# Nanobody substitutions at the interface with an HTH arsR-type domain-containing protein

The target is an HTH arsR-type domain-containing protein.

Target sequence: MQTQDVLGELNDYAGIFKLLGDPTRLHIMAILNLKELCVCELVELLSLSQSNISQHLAKLRSYSLVRERKEAQWIYYSINWERTTLLKEIMGLIRLDKDEIDAIMSFSRKDKCKI

Starting nanobody sequence: QVQLQESGGGLVMTGGSLRLSCAVSGRTSDIATVAWFRQAPGKEREFVSGMIVQYDYPYSADSVKDRFTISRDKTKNTVYLQMNSLKPEDTAVYYCAARVPGSGLVNVDPDYFDYWGQGTQVTVSS

A model of the two together, with the target as the first chain:
């Protein structure tokens, strides 16, 4: 591996760690580990403003840590597992409590995310 | 790679109970979810109950959530489906299935499950 290749990988990992070093962004990723969700569901789960959640999602998307899937008027977010094998390891270490998992699992209808 | 073996099926009267077992063997460290599906004659395979391995968290289809309970014995690598208050419409071949991570831990779509058992028949008579 050439010196430039090593430096590129170090910068990439450093960027990933910097993005995931934010408690809110890490929490969003842990929630998306369970299932694909819309912004409004994340707003409800985290009790933060839509603009706050959208800004965090934009940062995650800019580093390709999440994917968007547009279906009609809805945008769903999911983890981009192909981005790095590190994501599987990180998500495996994080534990959400049962009440939070229950809340995440209660979202069953797309119509809750109406504009 | 991963092998699944169901057992515990049989004939039972309406209102009765059965416990299905799914023994999981092989390369089990990457399994994200173990789930039960069922297929009645002439119908498509449908989700019944699943277990998110990382959290030991059960989830079930609405049609069975009050009557069926999924559980796991980590020491035996075995997942169970306790079926209570059985009805004739529960008659089906029951399949155990497992998946690796790829689109989130929760999934109910059989196309996203990588490994399947051979199935075990459950017949509920009136």

All structures and effects on binding described here are computed, not measured.

## CDR2 and CDR3 around target Leu34

The first candidate changes binder Tyr55 to Glu, Leu105 to Tyr and Val106 to Leu, and is predicted to weaken binding greatly. In the starting design, all three original side chains rest against target Leu34. The candidate has no reliable pose, so its contacts are unknown. Placing a charge beside this hydrophobic surface is plausibly costly, but the substitutions cannot be separated. The starting design remains the parent, the design on which the next candidate is built.

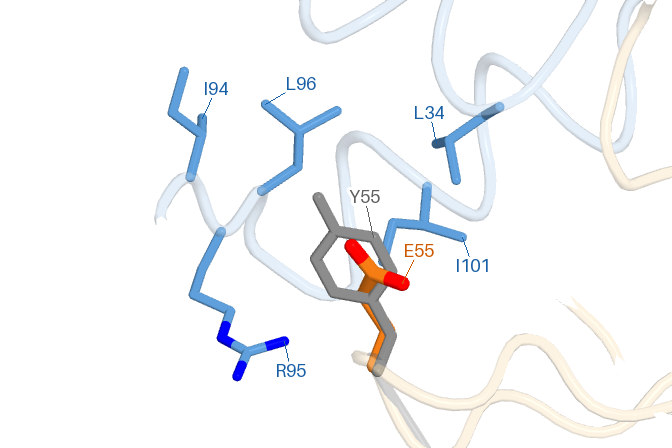
Binder Tyr55 to Glu near target Leu34, Leu96 and Ile101, with the old side chain in gray, the new one in orange and target residues in blue. Only one of the repeated predictions is pictured each time, with dashes for its possible hydrogen bonds; a bond that most other predictions lack is treated as absent in the text.

Changing Gly104 to Asn in the binder's CDR3 makes the modelled interaction stronger. Glycine only grazes target Asn33, Leu34 and Trp81, whereas asparagine lies against Leu34 and Lys35. Binder Val106 also gains contact with target Lys35. A side chain here probably fills space that glycine leaves empty. This candidate becomes the parent.

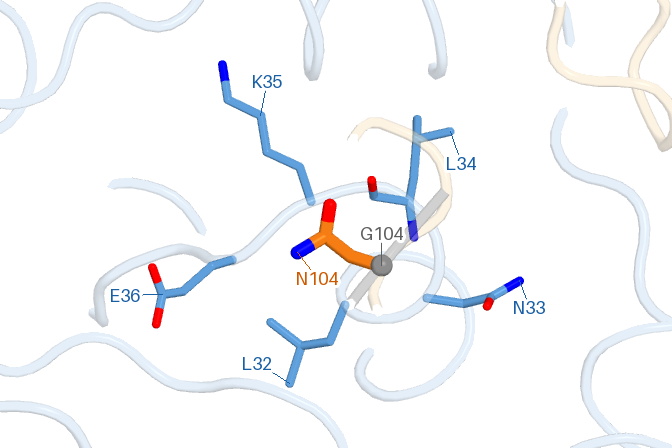
Binder Gly104 to Asn beside the target stretch from Leu32 to Glu36.

The next candidate combines binder Tyr59 to Leu, Ser103 to Gly, Val106 to Ser and Tyr112 to Asp, and the predicted effect is positive. Ser106 keeps valine's main-chain hydrogen bond with target Leu34 and its contact with Met105, and trades packing on Leu34 and Lys35 for a further hydrogen bond to the Leu34 backbone. Binder Leu105 loses its own bond to that backbone, and Leu59 makes less contact with target Met105 than tyrosine does. Binder position 103 stays marginal, and 112 has no lasting contact. The serine hydroxyl may suit the exposed target backbone, although its share of the gain is not isolated. All four substitutions are carried forward.

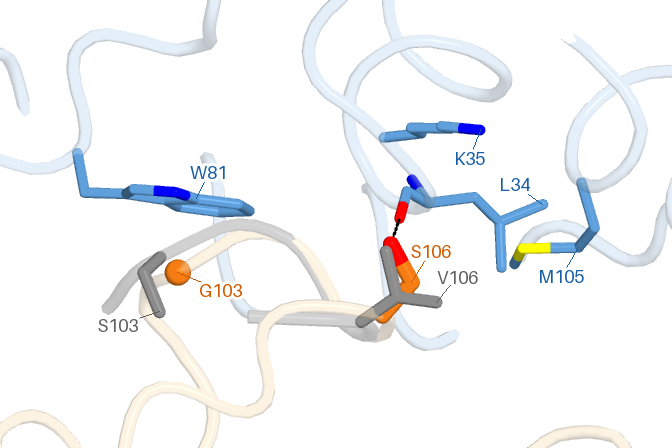
Binder Val106 to Ser and Ser103 to Gly, with target Leu34, Lys35, Trp81 and Met105.

Binder Leu105 to Phe, made alone, is strongly disfavored by the calculation. Leucine fits against target Asn33 and Leu34 and forms a main-chain hydrogen bond with Asn33. Phenylalanine retains only a glancing contact with Leu34. Both residues are hydrophobic, which suggests that shape matters here and that the larger, rigid ring fits poorly. The parent keeps Leu105.

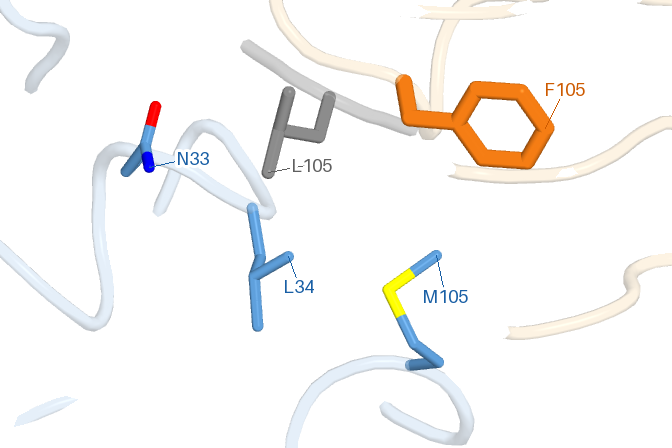
Binder Leu105 to Phe next to target Asn33, Leu34 and Met105.

Together, binder Thr33 to Val, Asn104 to Ile and Asp111 to Arg are predicted to strengthen binding. The packing of position 104 moves from target Leu34 and Lys35 to Lys35 and Glu36, whose side chains have nonpolar stems that could accommodate isoleucine. Binder positions 33 and 111 make no persistent target contact before or after, but indirect contributions cannot be excluded. All three substitutions enter the parent.

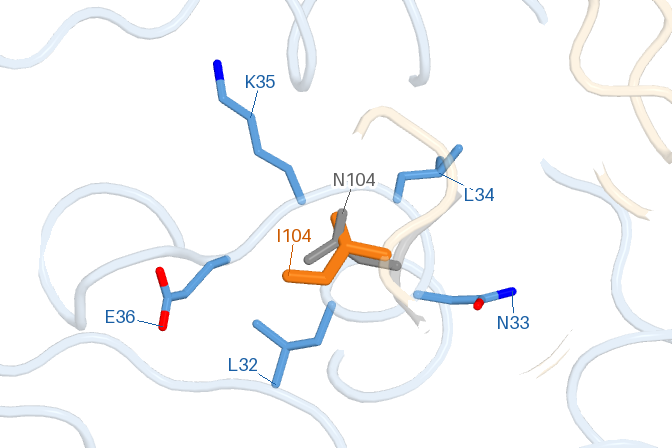
Binder Asn104 to Ile alongside target Leu34, Lys35 and Glu36.

## The target's Ile101 to Met105 helix and the surface near Trp81

With Tyr57 to Asn in the binder's CDR2, the modelled interaction gets much weaker. Tyrosine lies across target Ile101 and Met105 and hydrogen-bonds to Asp102, while asparagine reaches only Ile101. The backbone hydrogen bond from binder Gly102 to target Trp81 also disappears. The shorter side chain seems unable to span this helix face, and the parent is retained.

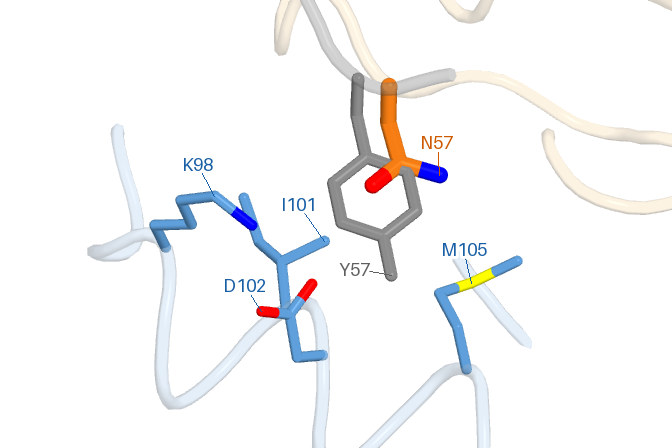
Binder Tyr57 to Asn facing target Lys98, Ile101, Asp102 and Met105.

A candidate with binder Leu59 to Met, Pro101 to Trp, Gly103 to Tyr and Leu105 to Lys has a large negative predicted effect. The pose shifts: Trp101 meets target Trp81 and Lys88, Tyr103 meets target Arg67, and position 105 leaves target Asn33 and Leu34 for Arg69. Met59 remains peripheral, and binder Ser106 loses its main-chain bond with target Leu34. The new contacts, including a salt bridge from binder Asp30 to target Lys88, apparently do not make up for displacing CDR3. The set is dropped.

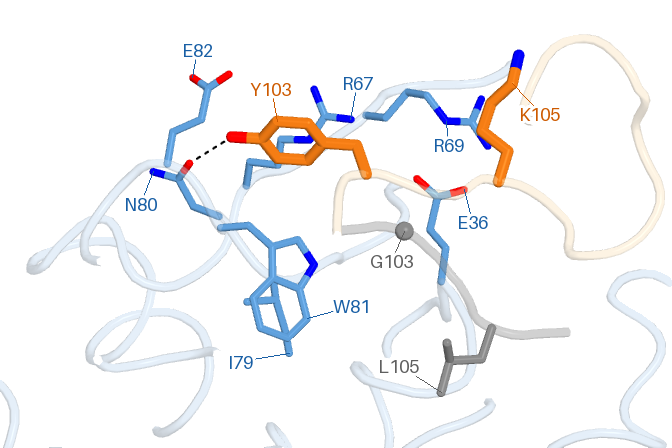
Binder Gly103 to Tyr and Leu105 to Lys near target Arg67, Arg69 and Trp81, with the old binder overlaid on the new pose.

Binder Gly102 to Pro is predicted to weaken binding sharply. Proline preserves the backbone hydrogen bond to target Trp81 and adds packing against it, but binder Leu105 loses both its hydrogen bond and its packing with target Asn33. CDR2 contacts also rearrange, with Gln54 no longer resting on target Gly92. Proline restricts the backbone, so it may prevent a loop shape that glycine allows. Gly102 stays.

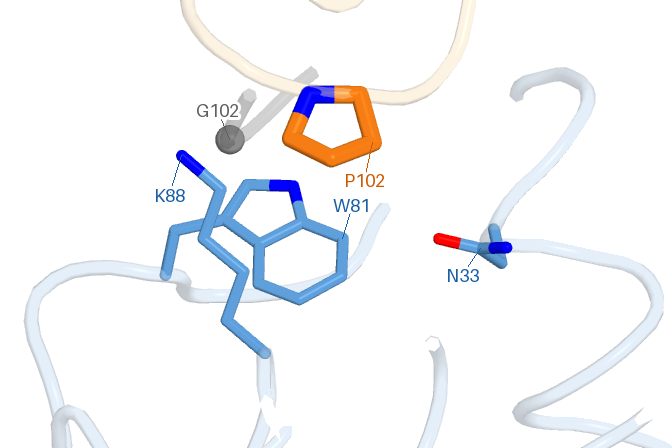
Binder Gly102 to Pro with target Asn33, Trp81 and Lys88, the old binder superimposed on the new pose.

The combination of binder Ile52 to Thr, Tyr57 to Phe, Leu105 to Pro and Ser106 to Lys is heavily disfavored by the calculation. No dependable pose emerges. Phenylalanine lacks the hydroxyl that tyrosine can offer target Asp102, while proline and lysine alter the segment that bonds to the backbone of target Asn33 and Leu34. Any of these could contribute, and the parent is unchanged.

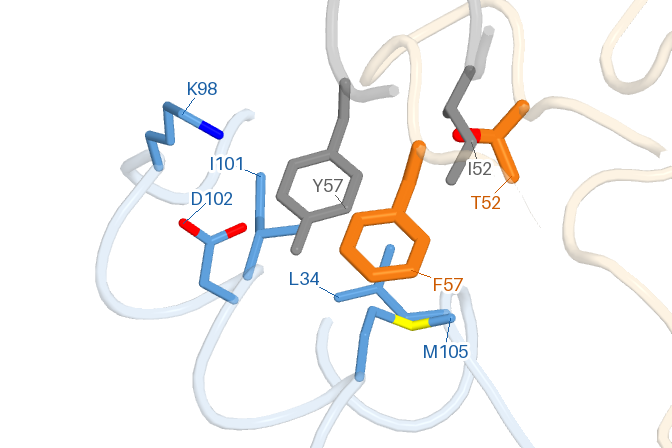
Binder Tyr57 to Phe and Ile52 to Thr near target Leu34, Ile101, Asp102 and Met105.

Changing binder Gly102 to Ile, Gly103 to Lys, Ile104 to Tyr and Leu105 to Phe makes the modelled interaction far weaker. The backbone at position 102 bonds to target Arg67 instead of Trp81, and Phe105 sits against target Arg69. Lys103 and Tyr104 only brush the target, and binder Ser106 loses its hydrogen bonds to target Leu34. The added bulk probably pushes CDR3 out of its seat. None of these substitutions is kept.

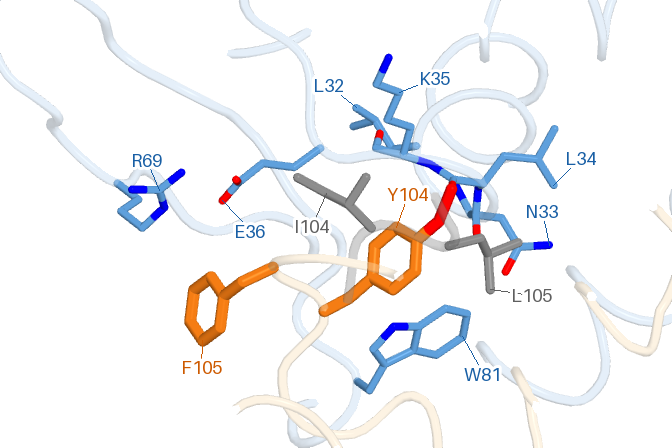
Binder Ile104 to Tyr and Leu105 to Phe with target Leu34, Glu36 and Arg69, the old binder overlaid on the new pose.

## CDR2 at the target's Met91 to Met105 segment, and the CDR3 contacts

For binder Tyr55 to Arg, Tyr57 to Ala, Gly103 to Arg and Ile104 to Leu, the predicted effect is strongly negative. In the parent, Tyr55 nestles among target Leu34, Arg95, Leu96 and Ile101, and Tyr57 covers the adjoining helix. Removing both rings is a likely cause, although the candidate cannot be placed reliably enough to confirm it. The parent stands.

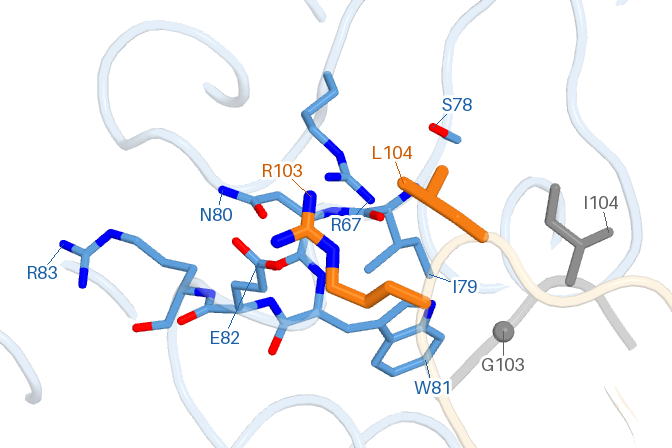
Binder Ile104 to Leu and Gly103 to Arg near target Arg67, Trp81 and Glu82, with the candidate laid onto the parent's pose.

Binder Tyr55 to Phe, Gly102 to Ala, Gly103 to Ile and Ile104 to Phe are jointly predicted to weaken binding by a wide margin. The pose is again uncertain. Phenylalanine has no hydroxyl to maintain the Tyr55 hydrogen bond to the backbone of target Ile94, and replacing both glycines may stiffen or crowd CDR3. These explanations cannot be told apart, and the candidate is set aside.

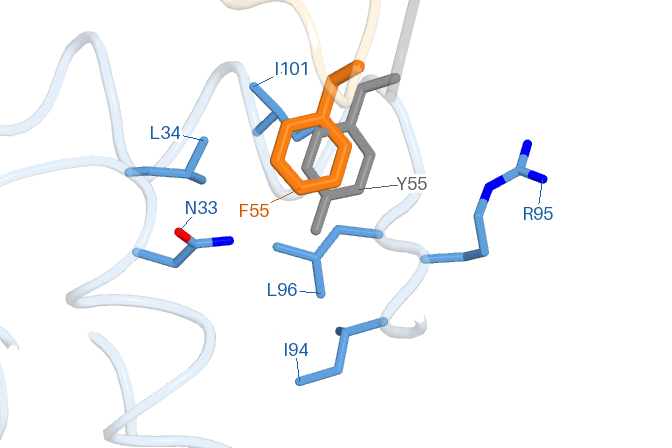
Binder Tyr55 to Phe among target Leu34, Ile94, Arg95, Leu96 and Ile101.

The single binder substitution Tyr57 to Gln is strongly disfavored by the calculation. Although longer than asparagine, glutamine gives the same pattern: contact with target Ile101 survives, those with Met105 and Asp102 do not, and binder Gly102 loses its bond to target Trp81. An amide appears unable to replace tyrosine's combination of reach and flat packing surface. Tyr57 is retained.

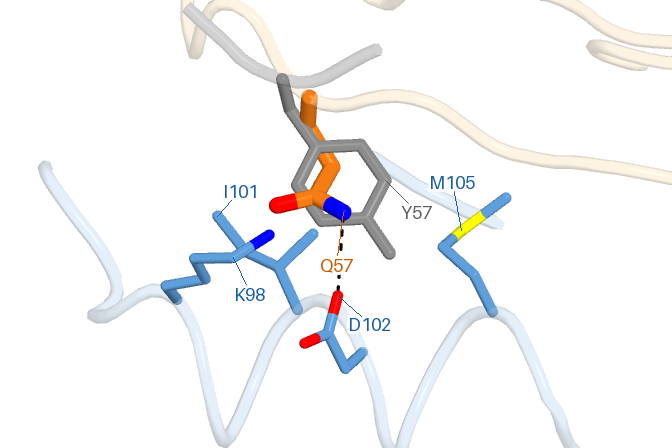
Binder Tyr57 to Gln opposite target Lys98, Ile101, Asp102 and Met105.

When the binder carries Gln54 to Ile, Leu59 to Asn and Gly102 to Phe, the modelled interaction gets much weaker. Gln54 hydrogen-bonds to the backbone of target Met91, Gly92 and Ile94, where a helix ends. The isoleucine side chain cannot do so, and neighboring Tyr55 also loses its bond to target Ile94. Asn59 stays marginal, while Phe102 gains packing on target Trp81 and Lys88. The lost polar network may outweigh that gain, but replacing the glycine could also be costly. The parent is kept.

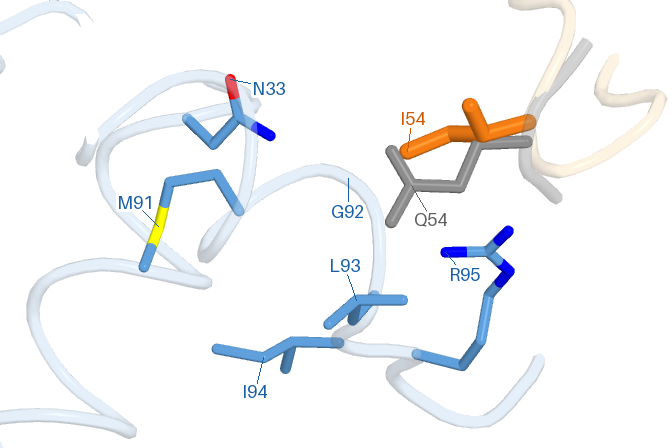
Binder Gln54 to Ile beside target Asn33 and the stretch from Met91 to Arg95.

Another candidate joins binder Ile52 to Leu, Tyr57 to Asn, Gly103 to Tyr and Ser106 to Ala, with a large negative predicted effect. There is no trustworthy pose from which to read contacts. Asn57 is already disfavored alone, and alanine removes the hydroxyl available to the backbone of target Leu34. The effects at positions 52 and 103 are unresolved, and nothing is carried forward.

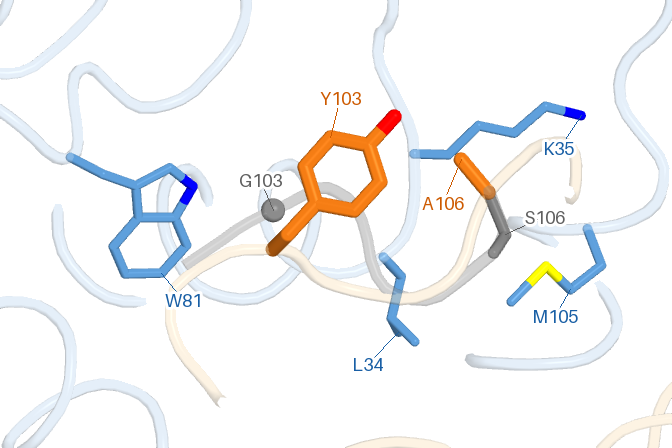
Binder Ser106 to Ala and Gly103 to Tyr with target Leu34, Lys35, Trp81 and Met105, the candidate superimposed on the parent's pose.

Binder Pro101 to Tyr, Gly103 to Pro, Asn107 to Ser and Pro110 to Gly, all in CDR3, are predicted to weaken binding greatly. Tyr101 gains packing on target Lys88, and Pro103 on target Leu34 and Lys35. However, binder Gly102 loses its bond to target Trp81, and Ile104 comes away from target Lys35. Positions 107 and 110 form no stable contacts. Relocating prolines and glycines probably reshapes the loop, and the parent remains in place.

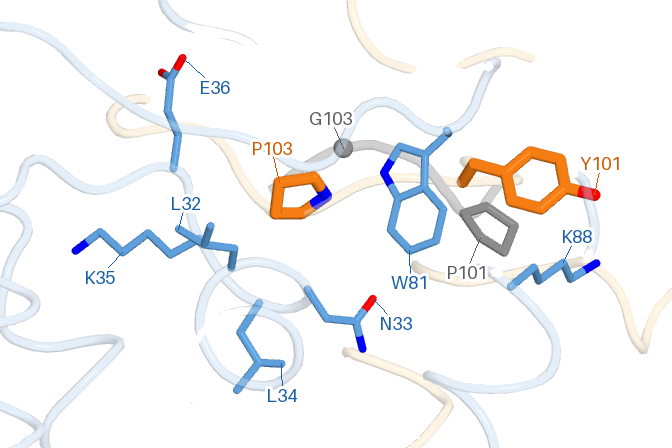
Binder Gly103 to Pro and Pro101 to Tyr near target Leu34, Lys35, Trp81 and Lys88, with the old binder laid onto the new pose.

Binder Tyr55 to Trp makes the modelled interaction weaker. Like tyrosine, tryptophan contacts target Leu34, Arg95, Leu96 and Ile101 and hydrogen-bonds to the Ile94 backbone. Binder Ser106 even gains packing on target Leu34, so the contacts do not explain the decline. The parent keeps Tyr55.

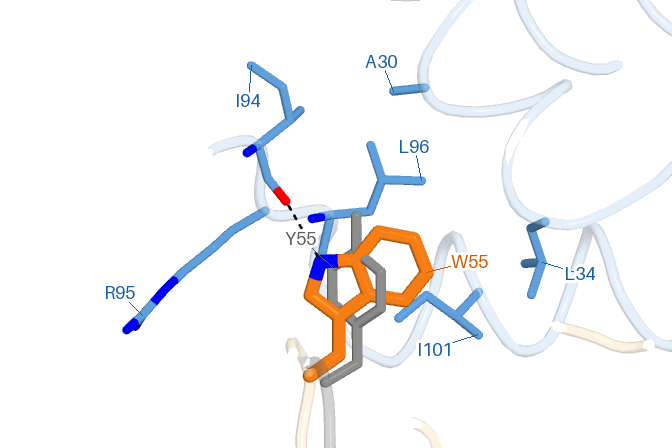
Binder Tyr55 to Trp among target Ala30, Leu34, Ile94, Arg95, Leu96 and Ile101.

## The interface as a whole

The best design is the fifth candidate, which is predicted to bind far more strongly than the starting nanobody and has a confidently modelled interface. Relative to the start, it carries Thr33 to Val, Tyr59 to Leu, Ser103 to Gly, Gly104 to Ile, Val106 to Ser, Asp111 to Arg and Tyr112 to Asp.

Final sequence: QVQLQESGGGLVMTGGSLRLSCAVSGRTSDIAVVAWFRQAPGKEREFVSGMIVQYDYPLSADSVKDRFTISRDKTKNTVYLQMNSLKPEDTAVYYCAARVPGGILSNVDPRDFDYWGQGTQVTVSS

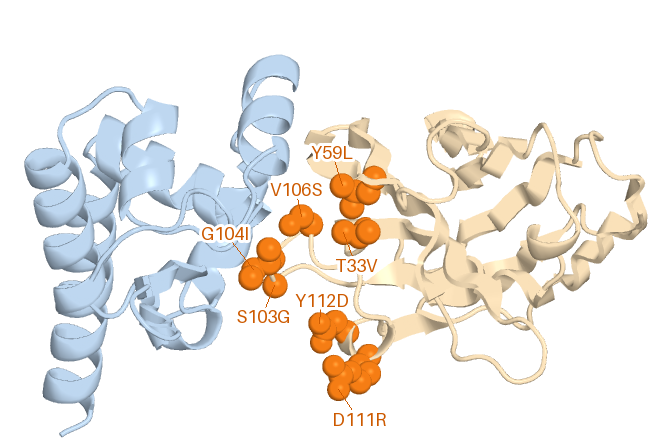
The final complex, with the target in pale blue, the binder in pale orange and side chains that differ from the start as orange spheres.

In CDR2, the predictions favor a polar side chain and two tyrosines. Binder Gln54 supplies hydrogen bonds to the target backbone at Met91, Gly92 and Ile94. Tyr55 occupies the largely hydrophobic site formed by target Leu34, Arg95, Leu96 and Ile101, where it is preferred to tryptophan. Tyr57 covers target Ile101 and Met105 while reaching Asp102, a role that neither asparagine nor glutamine fills.

In CDR3, the predictions favor a loop that follows target Asn33 to Glu36, with a medium-sized side chain such as isoleucine at binder position 104, leucine at 105 and a small hydrogen-bonding serine at 106. Glycines at 102 and 103 precede this segment, the first bonding to target Trp81. Support for Gly103, Ile104 and Ser106 comes only from combined substitutions.

The calculations argue against phenylalanine at 105, proline at 102 and clusters of bulky residues in this loop. Extra contacts with target Arg67, Arg69 or Lys88 do not rescue the candidates that gain them. The favored designs preserve the CDR2 contacts together with the backbone pairing between CDR3 and target Asn33 and Leu34.